# Nanobody design against a DUF374 domain-containing protein

The target was a DUF374 domain-containing protein from Candidatus Tectomicrobia.

Target sequence: MKRLSVRVAIRLAAWLLQVLFWTLRPVYIQEPVLRHLLDRQLPFIAAFWHGRLLYPLRLMQIYRQSRVTVLVSRSRDGEWISRIAQRFGVLPTRGSSHRGGGQGLLEMVRRVQEGYIACVTPDGPRGPRYQVQPGVVTLAQKTGAAIVPITYNAKWRKVMRSWDGFVLPLPFSRVVVIYGEPVCVPAQVTADRFRAAQQELEQRLQHMTDLADRFF

Starting nanobody (the binder), numbered sequentially along the chain: QVQLQESGGGLVQAGGSLRLSCAASGNISSFNIIGWYRQAPGKERELVASIYGGGGTNYADSVKGRFTISRDNAKNTVYLQMNSLKPEDTAVYYCAALRVSGGTVVVSLAGYYEYWGQGTQVTVSS

Modelled complex:
Amino acid sequence: MKRLSVRVAIRLAAWLLQVLFWTLRPVYIQEPVLRHLLDRQLPFIAAFWHGRLLYPLRLMQIYRQSRVTVLVSRSRDGEWISRIAQRFGVLPTRGSSHRGGGQGLLEMVRRVQEGYIACVTPDGPRGPRYQVQPGVVTLAQKTGAAIVPITYNAKWRKVMRSWDGFVLPLPFSRVVVIYGEPVCVPAQVTADRFRAAQQELEQRLQHMTDLADRFF
Amino acid sequence: QVQLQESGGGLVQAGGSLRLSCAASGNISSFNIIGWYRQAPGKERELVASIYGGGGTNYADSVKGRFTISRDNAKNTVYLQMNSLKPEDTAVYYCAALRVSGGTVVVSLAGYYEYWGQGTQVTVSS
């Protein structure tokens, strides 16, 4: 049951976030990879750490992408994230995929097949921080979509004490956004190659995030 | 207006060491990225190592553990220490730098860098 005060809080939060986004000044590292995919309207999976998910929301506005979906848990925090994301034009796909084969993952496969860009936080919803869980690799395998690693940091920021180390940029900060080389997963893959892709994505995201943290 | 000057190249036996220097005419702290690239005959230019303004370093897999990039702010110079050199490391080595001052900037490993040095030859004999 929704209360009027909750609706007002979500609207206010979305508005404050939009104002924050307008003040931020991005720098893109290796952006042509992403722009190439967007220009050719190729489906892909945007993968970023749970603690680095805020600025990717702004990126979808900048690239004017309206067919974007995100897997969101059915927790209270997931409900808040889902409702804020909807105000930014992102379609939440609900349900947890705690084993990579759950109903949320199947729905994400369908959305990607319909042409949606899938946004996945490979270390979420419960971490551990900066460890890639297999669900994102399964999604790539089942859809044929490339996984594009993305991370960011801000020169001026607040890092929350949460399990994910959520990064909140301060107003007017410069922001560095790093895009990694895509990871592709064949439809037919051995367990060893599946794990190799998982480890490659993890190492790439970890390294990119370290670089973002040391950019300024 | 910024000029980059490489030095320290030369001929060395396999297993040996060289230290390349990249002296900048401007303040190196104004660059967000300074990197070393190399190009062997008949091959594409490739990133060797880069250093960010905040101290982050990135290395090509082929040189990890053998090469170290560093900077000396007092001398306005970036260094590439190359140890355990192999014949495969033979190439012309270039210093490149990028200042991020505003707008959208795209940086690739193949380099849309604002400033490039003239290159220094490194030759590793077997």
């Amino acid at each position: 049951m929704k209360r009027l005060s909750v609706r007002v809080a979500i609207r206010l939060a979305a508005w404050l976030l939009q104002v924050l986004f307008w003040t931020l000044r991005p720098v893109y590292i290796q952006e042509p990879v992403l722009r190439h995919l967007l220009d050719r309207q190729l489906p892909f999976i945007a993968a970023f750490w749970h603690g680095r998910l805020l600025y990717p929301l702004r990126l979808m506005q900048i690239y004017r992408q309206s067919r974007v979906t995100v897997l969101v848990s059915r927790s209270r925090d997931g409900e808040w994230i889902s409702r804020i994301a909807q105000r930014f034009g992102v379609l939440p796909t609900r349900g947890s995929s705690h084993r990579g084969g759950g109903q949320g993952l199947l729905e994400m496969v369908r959305r990607v097949q319909e042409g949606y860009i899938a946004c996945v936080t490979p270390d979420g919803p419960r971490g551990p921080r900066y460890q890639v869980q297999p669900g994102v690799v399964t999604l790539a395998q089942k859809t044929g979509a490339a996984i594009v690693p993305i991370t960011y940091n801000a020169k001026w920021r607040k890092v929350m004490r949460s399990w994910d180390g959520f990064v909140l940029p301060l107003p007017f900060s410069r922001v560095v956004v790093i895009y990694g080389e895509p990871v592709c997963v064949p439809a037919q893959v051995t367990a060893d190659r599946f794990r190799a892709a998982q480890q490659e994505l993890e190492q790439r995201l970890q390294h990119m995030t370290d670089l973002a943290d040391r950019f300024f | 207006q910024v000029q980059l000057q490489e030095s320290g190249g030369g001929l060395v036996q396999a297993g040996g060491s060289l230290r390349l220097s990249c002296a900048a005419s401007g303040n190196i702290s104004s660059f967000n990225i300074i990197g070393w690239y190399r190009q062997a005959p008949g091959k594409e230019r490739e990133l060797v190592a880069s250093i960010y303004g905040g101290g982050g370093t990135n290395y090509a897999d082929s040189v990890k553990g053998r090469f170290t990039i560093s900077r000396d702010n007092a001398k306005n110079t970036v260094y590439l220490q190359m140890n355990s050199l192999k014949p495969e490391d033979t190439a012309v080595y270039y210093c490149a730098a990028l200042r991020v001052s505003g707008g959208t900037v795209v940086v690739s490993l193949a380099g849309y860098y604002e400033y490039w040095g003239q290159g220094t030859q490194v030759t590793v004999s077997s």

All structures and outcomes here came from computational prediction, and none was measured in an experiment.

## CDR3 and the surroundings of target F215

Trial 1 made the substitutions S101->T and V107->L in the starting design, the first incumbent, and was predicted to be damaging. In the binder's CDR3, S101 had only grazed target R174, while V107 had packed against target I29 and formed a backbone hydrogen bond with Q30. Each substitution added a carbon, and threonine also introduced a branch next to the backbone. The variant could not be placed reliably on the target, so its contacts offered no explanation, and it was discarded.

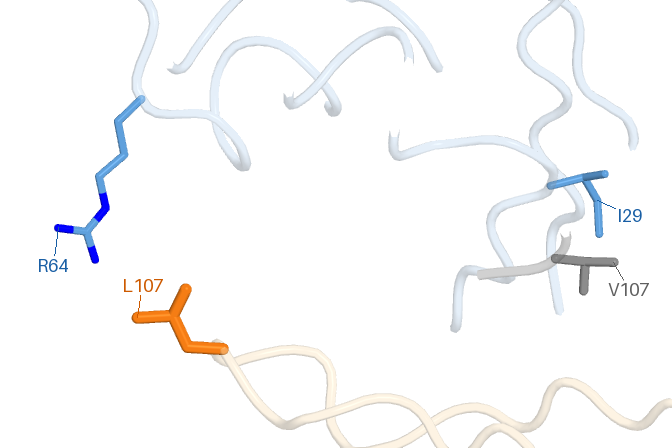
V107->L is overlaid on the incumbent's pose near target I29 and R64, with the old side chain in gray, the new one in orange and target residues in blue. In every panel, a dashed line is a polar contact in that particular model; a bond that most other predictions lack is treated as absent in the text.

Trial 2, which combined N32->L with G55->R, was also predicted to be damaging. The binder's N32, in CDR1, had rested against target F215, and G55, in CDR2, had lightly brushed target R214. No dependable binding geometry emerged. Leucine removed a polar amide, and arginine put a long, positive side chain near a target arginine. Either could have been unfavorable, and the starting design remained the incumbent.

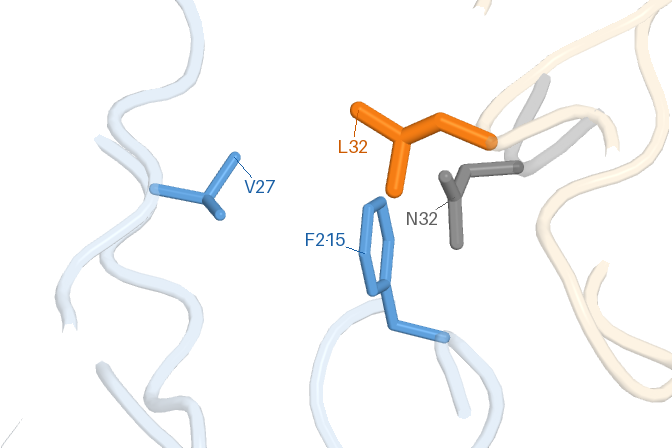
N32->L is superimposed on the incumbent's pose beside target V27 and F215.

In trial 3, Y52->F together with V107->L was predicted to be strongly advantageous. At CDR2 position 52, phenylalanine packed against target L211 and F215 just as tyrosine had, but brought no hydroxyl to that hydrophobic surface. In CDR3, L107 kept the contact with target I29 and a hydrogen bond to Q30, and now packed against Q30 too.

Neighboring binder residues adjusted. G103 gained a backbone hydrogen bond with target Y28, V105 settled against I29, and T104 traded its packing on Y28 for a hydrogen bond to E31. Meanwhile, the binder's N58 lost its hydrogen bond to target H207 and its packing on L211. A closer fit of CDR3 along the target's strand may have outweighed these losses, though neither substitution could be credited alone. Since L107 had also appeared in trial 1, the damage there probably came from T101 or from pairing L107 with Y52. The design with F52 and L107 became the incumbent.

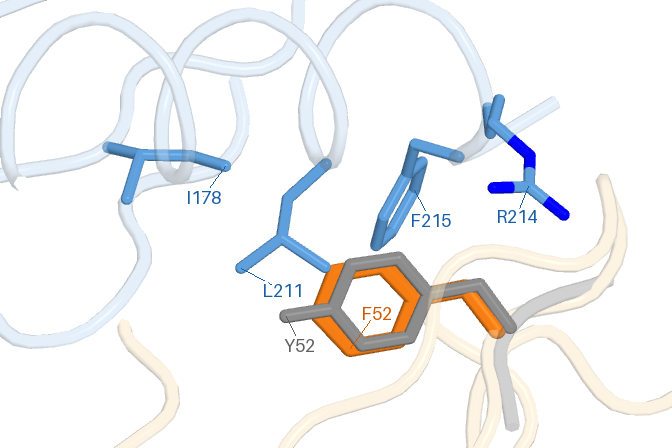
Y52->F is shown among target I178, L211, R214 and F215.

Trial 4 introduced G56->I and L107->I, a pair predicted to be severely damaging. The binder's G56 had made a backbone hydrogen bond with target R214, and L107 had lain against I29 and Q30. The model found no convincing complex for the variant, which was dropped. Isoleucine is an isomer of leucine and resembles the original valine, so crowding at position 56, where there had been no side chain, seemed the likelier cause.

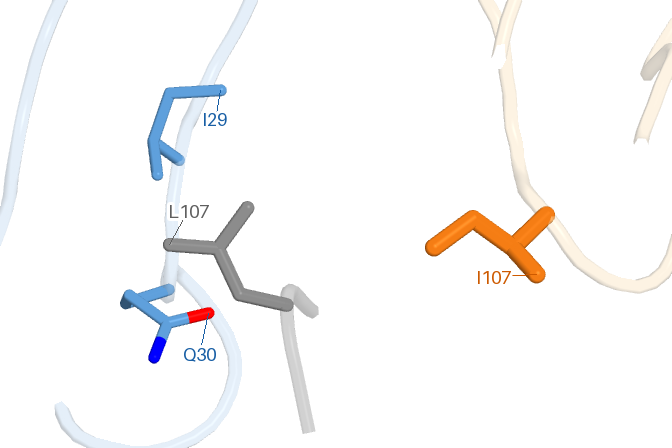
L107->I is drawn on the incumbent's pose next to target I29 and Q30.

## The CDR2 glycines and the target's C-terminus

Heavy damage was predicted for trial 5, G53->Q with G54->F. In the incumbent, the CDR2 backbone had hydrogen-bonded to the target's backbone, at F215 through G53 and at R214 and F215 through G54. Glycine allows a close approach and adopts backbone angles that other residues find costly. The larger residues may have prevented this arrangement, although the variant's position was too uncertain to show it.

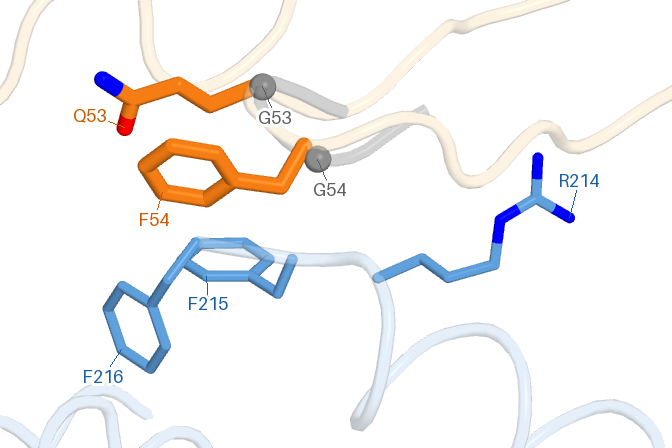
G53->Q and G54->F are overlaid on the incumbent's pose by target R214, F215 and F216.

Trial 6 changed the same positions with G53->E and G54->P, and it too was predicted to be severely damaging. Again, no trustworthy complex formed. Proline restricts the backbone and lacks an amide hydrogen, making it a poor candidate for a loop that bound through its main chain. Glutamate added both bulk and charge near target F215.

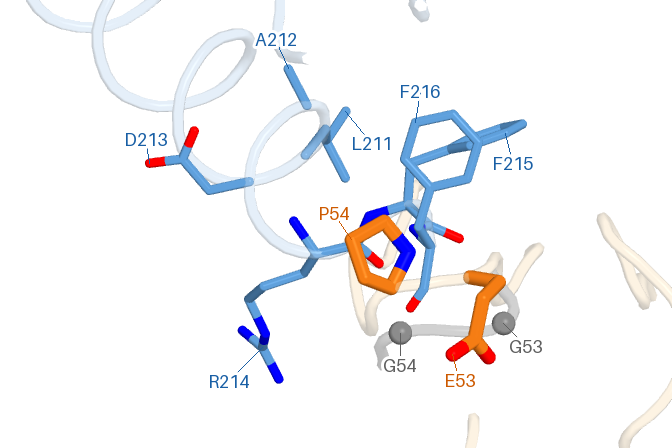
G53->E and G54->P are placed on the incumbent's pose alongside target residues L211 to F216.

For trial 7, G54->F and V105->S, the prediction was again strongly damaging. The binder's V105 had formed backbone hydrogen bonds with target Y28 and Q30 while packing against I29. Serine could in principle keep those bonds, but offers little hydrophobic surface and favors a strand less. With G54 also replaced, both main contact regions were altered, and the lack of a reliable pose left their shares of the damage unknown. The design from trial 3 remained the incumbent.

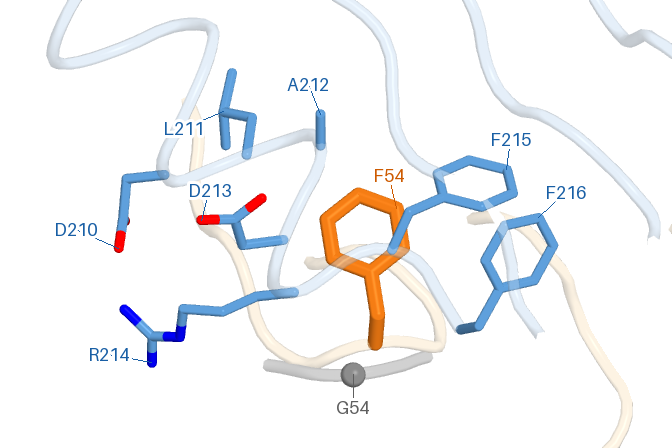
G54->F is superimposed on the incumbent's pose near target residues D210 to F216.

## The target's helix and the adjoining strand

Trial 8 paired N58->D with Y112->T and was predicted to be advantageous. The binder's N58, in CDR2, had by then only skimmed H207 and L211 on the target's helix. D58 hydrogen-bonded to H207 and packed against L211, restoring the contacts lost in trial 3. A carboxylate is a good hydrogen-bond acceptor for histidine, particularly if the histidine is protonated. CDR3 position 112 made no lasting target contact as either residue, so aspartate offered the more direct explanation, though it was not tested alone. Both substitutions entered the incumbent.

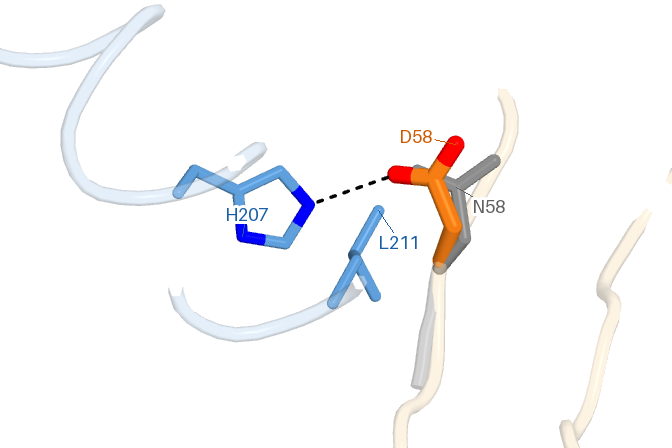
N58->D is shown with target H207 and L211.

The substitutions of trial 9, G53->S and G56->A, were predicted to be highly damaging. The binder's S53 still hydrogen-bonded to the backbone of target F215, but the main-chain pairing made by G53 was gone. A56 packed against target L211 and R214 in place of glycine's backbone bond to R214. The binder's G55 also lost a backbone bond to R214, and N32 lost a hydrogen bond it had acquired with target R174. Even small side chains apparently disturbed the loop, and the new packing did not compensate. The variant was set aside.

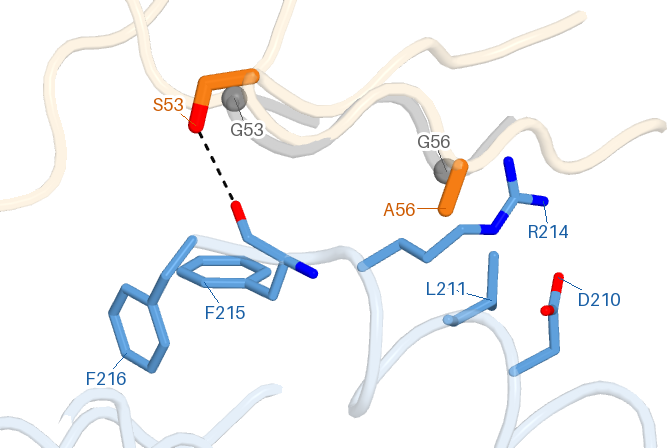
G53->S and G56->A are shown against target D210, L211, R214, F215 and F216.

Trial 10, G54->Y with T104->I, was likewise predicted to be severely damaging. In this incumbent, the binder's T104 made only slight contact with target Y28, whereas G54 still bonded to the backbone of R214 and F215. The variant had no well-defined position on the target and was not kept. Isoleucine removed a hydroxyl from CDR3, but the earlier results at position 54 made tyrosine the stronger suspect.

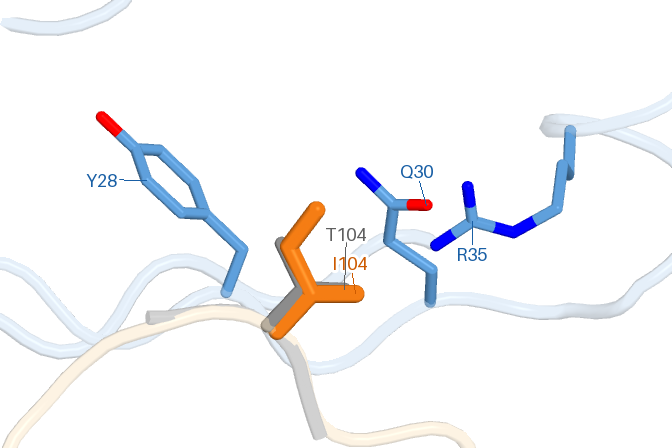
T104->I is shown near target Y28, Q30 and R35.

In trial 11, D58->T and V105->F were together predicted to be damaging. The binder's T58 still packed against target L211 but made no hydrogen bond to H207. F105 preserved the backbone bonds with target Y28 and Q30, while its side chain lay against V27 instead of I29, and the binder's V106 gained packing on Q30. The strand pairing thus survived a larger residue. Losing the histidine bond or the I29 contact could explain the decline, and the incumbent kept D58 and V105.

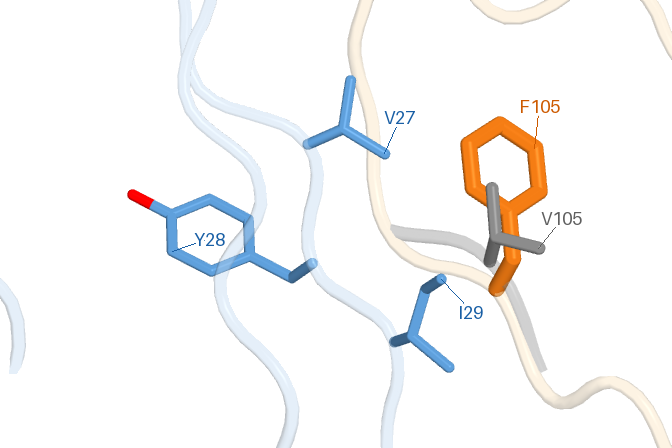
V105->F is shown beside target V27, Y28 and I29.

## CDR2 and the flanks of CDR3

Trial 12 brought in G54->M and G55->A, which were predicted to be strongly damaging. The binder's M54 retained the backbone bonds with target R214 and F215 and added packing on F216, while F52 gained contact with target I29. However, A55 merely packed against R214, where glycine had hydrogen-bonded. The binder's G53 and G56 also lost their backbone bonds, and N32 lost its bond to target R174. As in trial 9, extra side-chain contact seemed a poor exchange for main-chain bonding, and the variant was rejected.

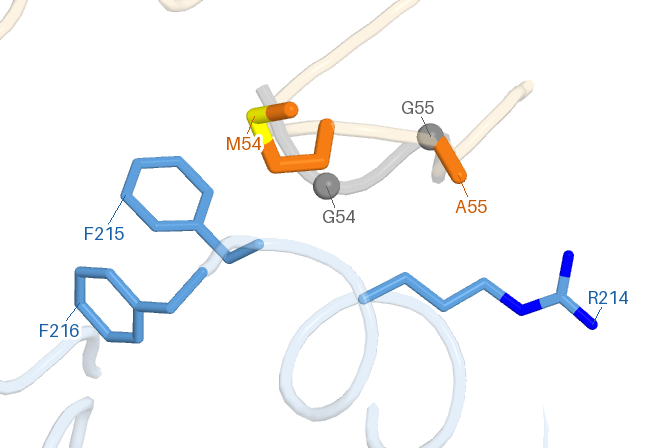
G54->M and G55->A are shown with target R214, F215 and F216.

Severe damage was also predicted for trial 13, F52->Y with G102->L. The first substitution returned a hydroxyl to the ring lying on target L211 and F215. The second added bulk where CDR3 passed lightly over target P26 and V27. No credible complex was obtained, and the incumbent stood. The result was consistent with a preference for F52, but tyrosine had supported an interface in the starting design, so L102 may well have contributed.

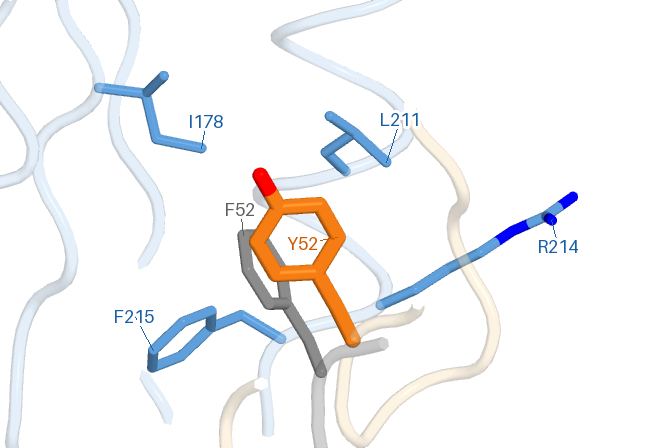
F52->Y is overlaid on the incumbent's pose among target I178, L211, R214 and F215.

Trial 14 made L98->A and L109->Q and was predicted to be advantageous. Neither CDR3 position touched the target consistently in the incumbent or the variant, although L109 had packed against target Q30 in the starting design. The only contact change was the loss of the bond between binder N32 and target R174, so the contacts did not explain the gain. An indirect effect on the shape of CDR3 was possible. The result also suggested that losing the N32 bond had not been the main problem in trials 9 and 12. Both substitutions were carried forward.

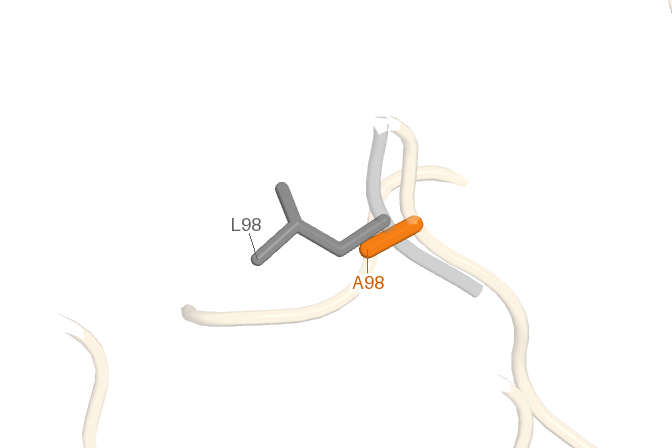
L98->A is shown with no target residue close enough to be drawn.

The pair in trial 15, F52->L and T104->S, was predicted to be damaging. The binder's L52 still packed against target L211 and F215, though with a smaller, nonaromatic surface. T104 had hydrogen-bonded to target E31 in this incumbent, whereas S104 bonded to Q30, and the binder's L107 lost its packing and hydrogen bond with Q30. Either poorer coverage of the hydrophobic patch or the rearrangement of CDR3 could have been responsible. The incumbent was retained.

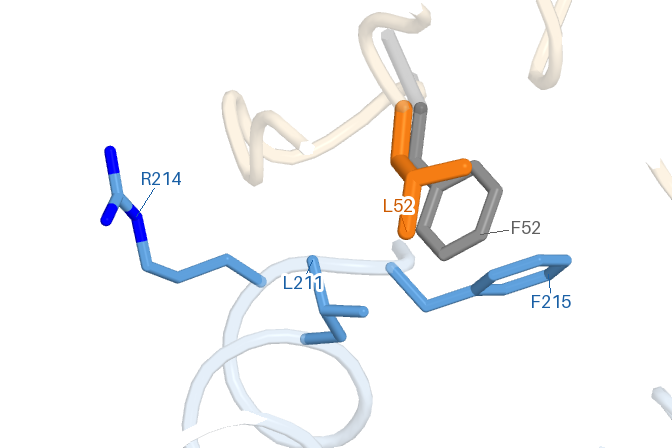
F52->L is shown against target L211, R214 and F215.

## The interface as a whole

The best design was the one from trial 14, carrying Y52->F, N58->D, L98->A, V107->L, L109->Q and Y112->T. It was predicted to be a large improvement on the start, and its interface was modelled with confidence.

Final sequence: QVQLQESGGGLVQAGGSLRLSCAASGNISSFNIIGWYRQAPGKERELVASIFGGGGTDYADSVKGRFTISRDNAKNTVYLQMNSLKPEDTAVYYCAAARVSGGTVVLSQAGTYEYWGQGTQVTVSS

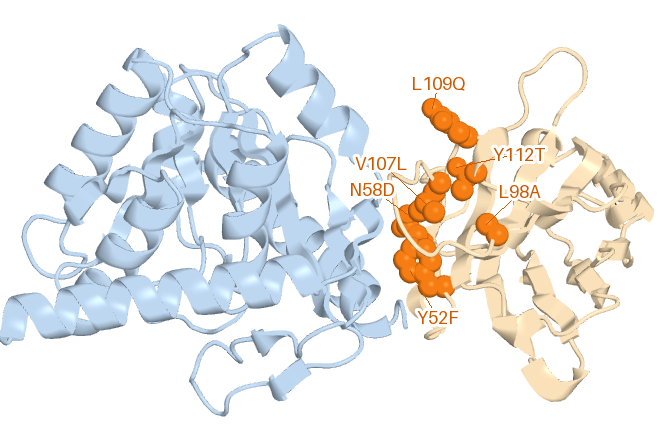
The whole final complex is shown with the target in pale blue, the binder in pale orange and the side chains that differ from the start as orange spheres.

The predictions favored a binder that engaged two stretches of target backbone, though each preference was inferred from paired substitutions. At target R214 and F215, they favored glycine throughout binder positions 53 to 56. Beside that loop, they favored an aromatic ring without a hydroxyl, F52, on target L211 and F215, with binder I33 also against F215. A short hydrogen-bond acceptor, D58, suited target H207.

Along target Y28 to Q30, the predictions favored CDR3 backbone bonding through G103, V105 and L107, supported by medium-sized aliphatic side chains. Binder V100 lay on target V27, V105 and L107 on I29, and V106 on P32, while the polar T104 reached E31. Positions 98, 109 and 112 accepted smaller or more polar residues. The changes to avoid were those that gave up the H207 bond, loosened the packing on I29 and Q30 or, above all, added a side chain to the CDR2 glycines, since every variant that did so was predicted to be damaging.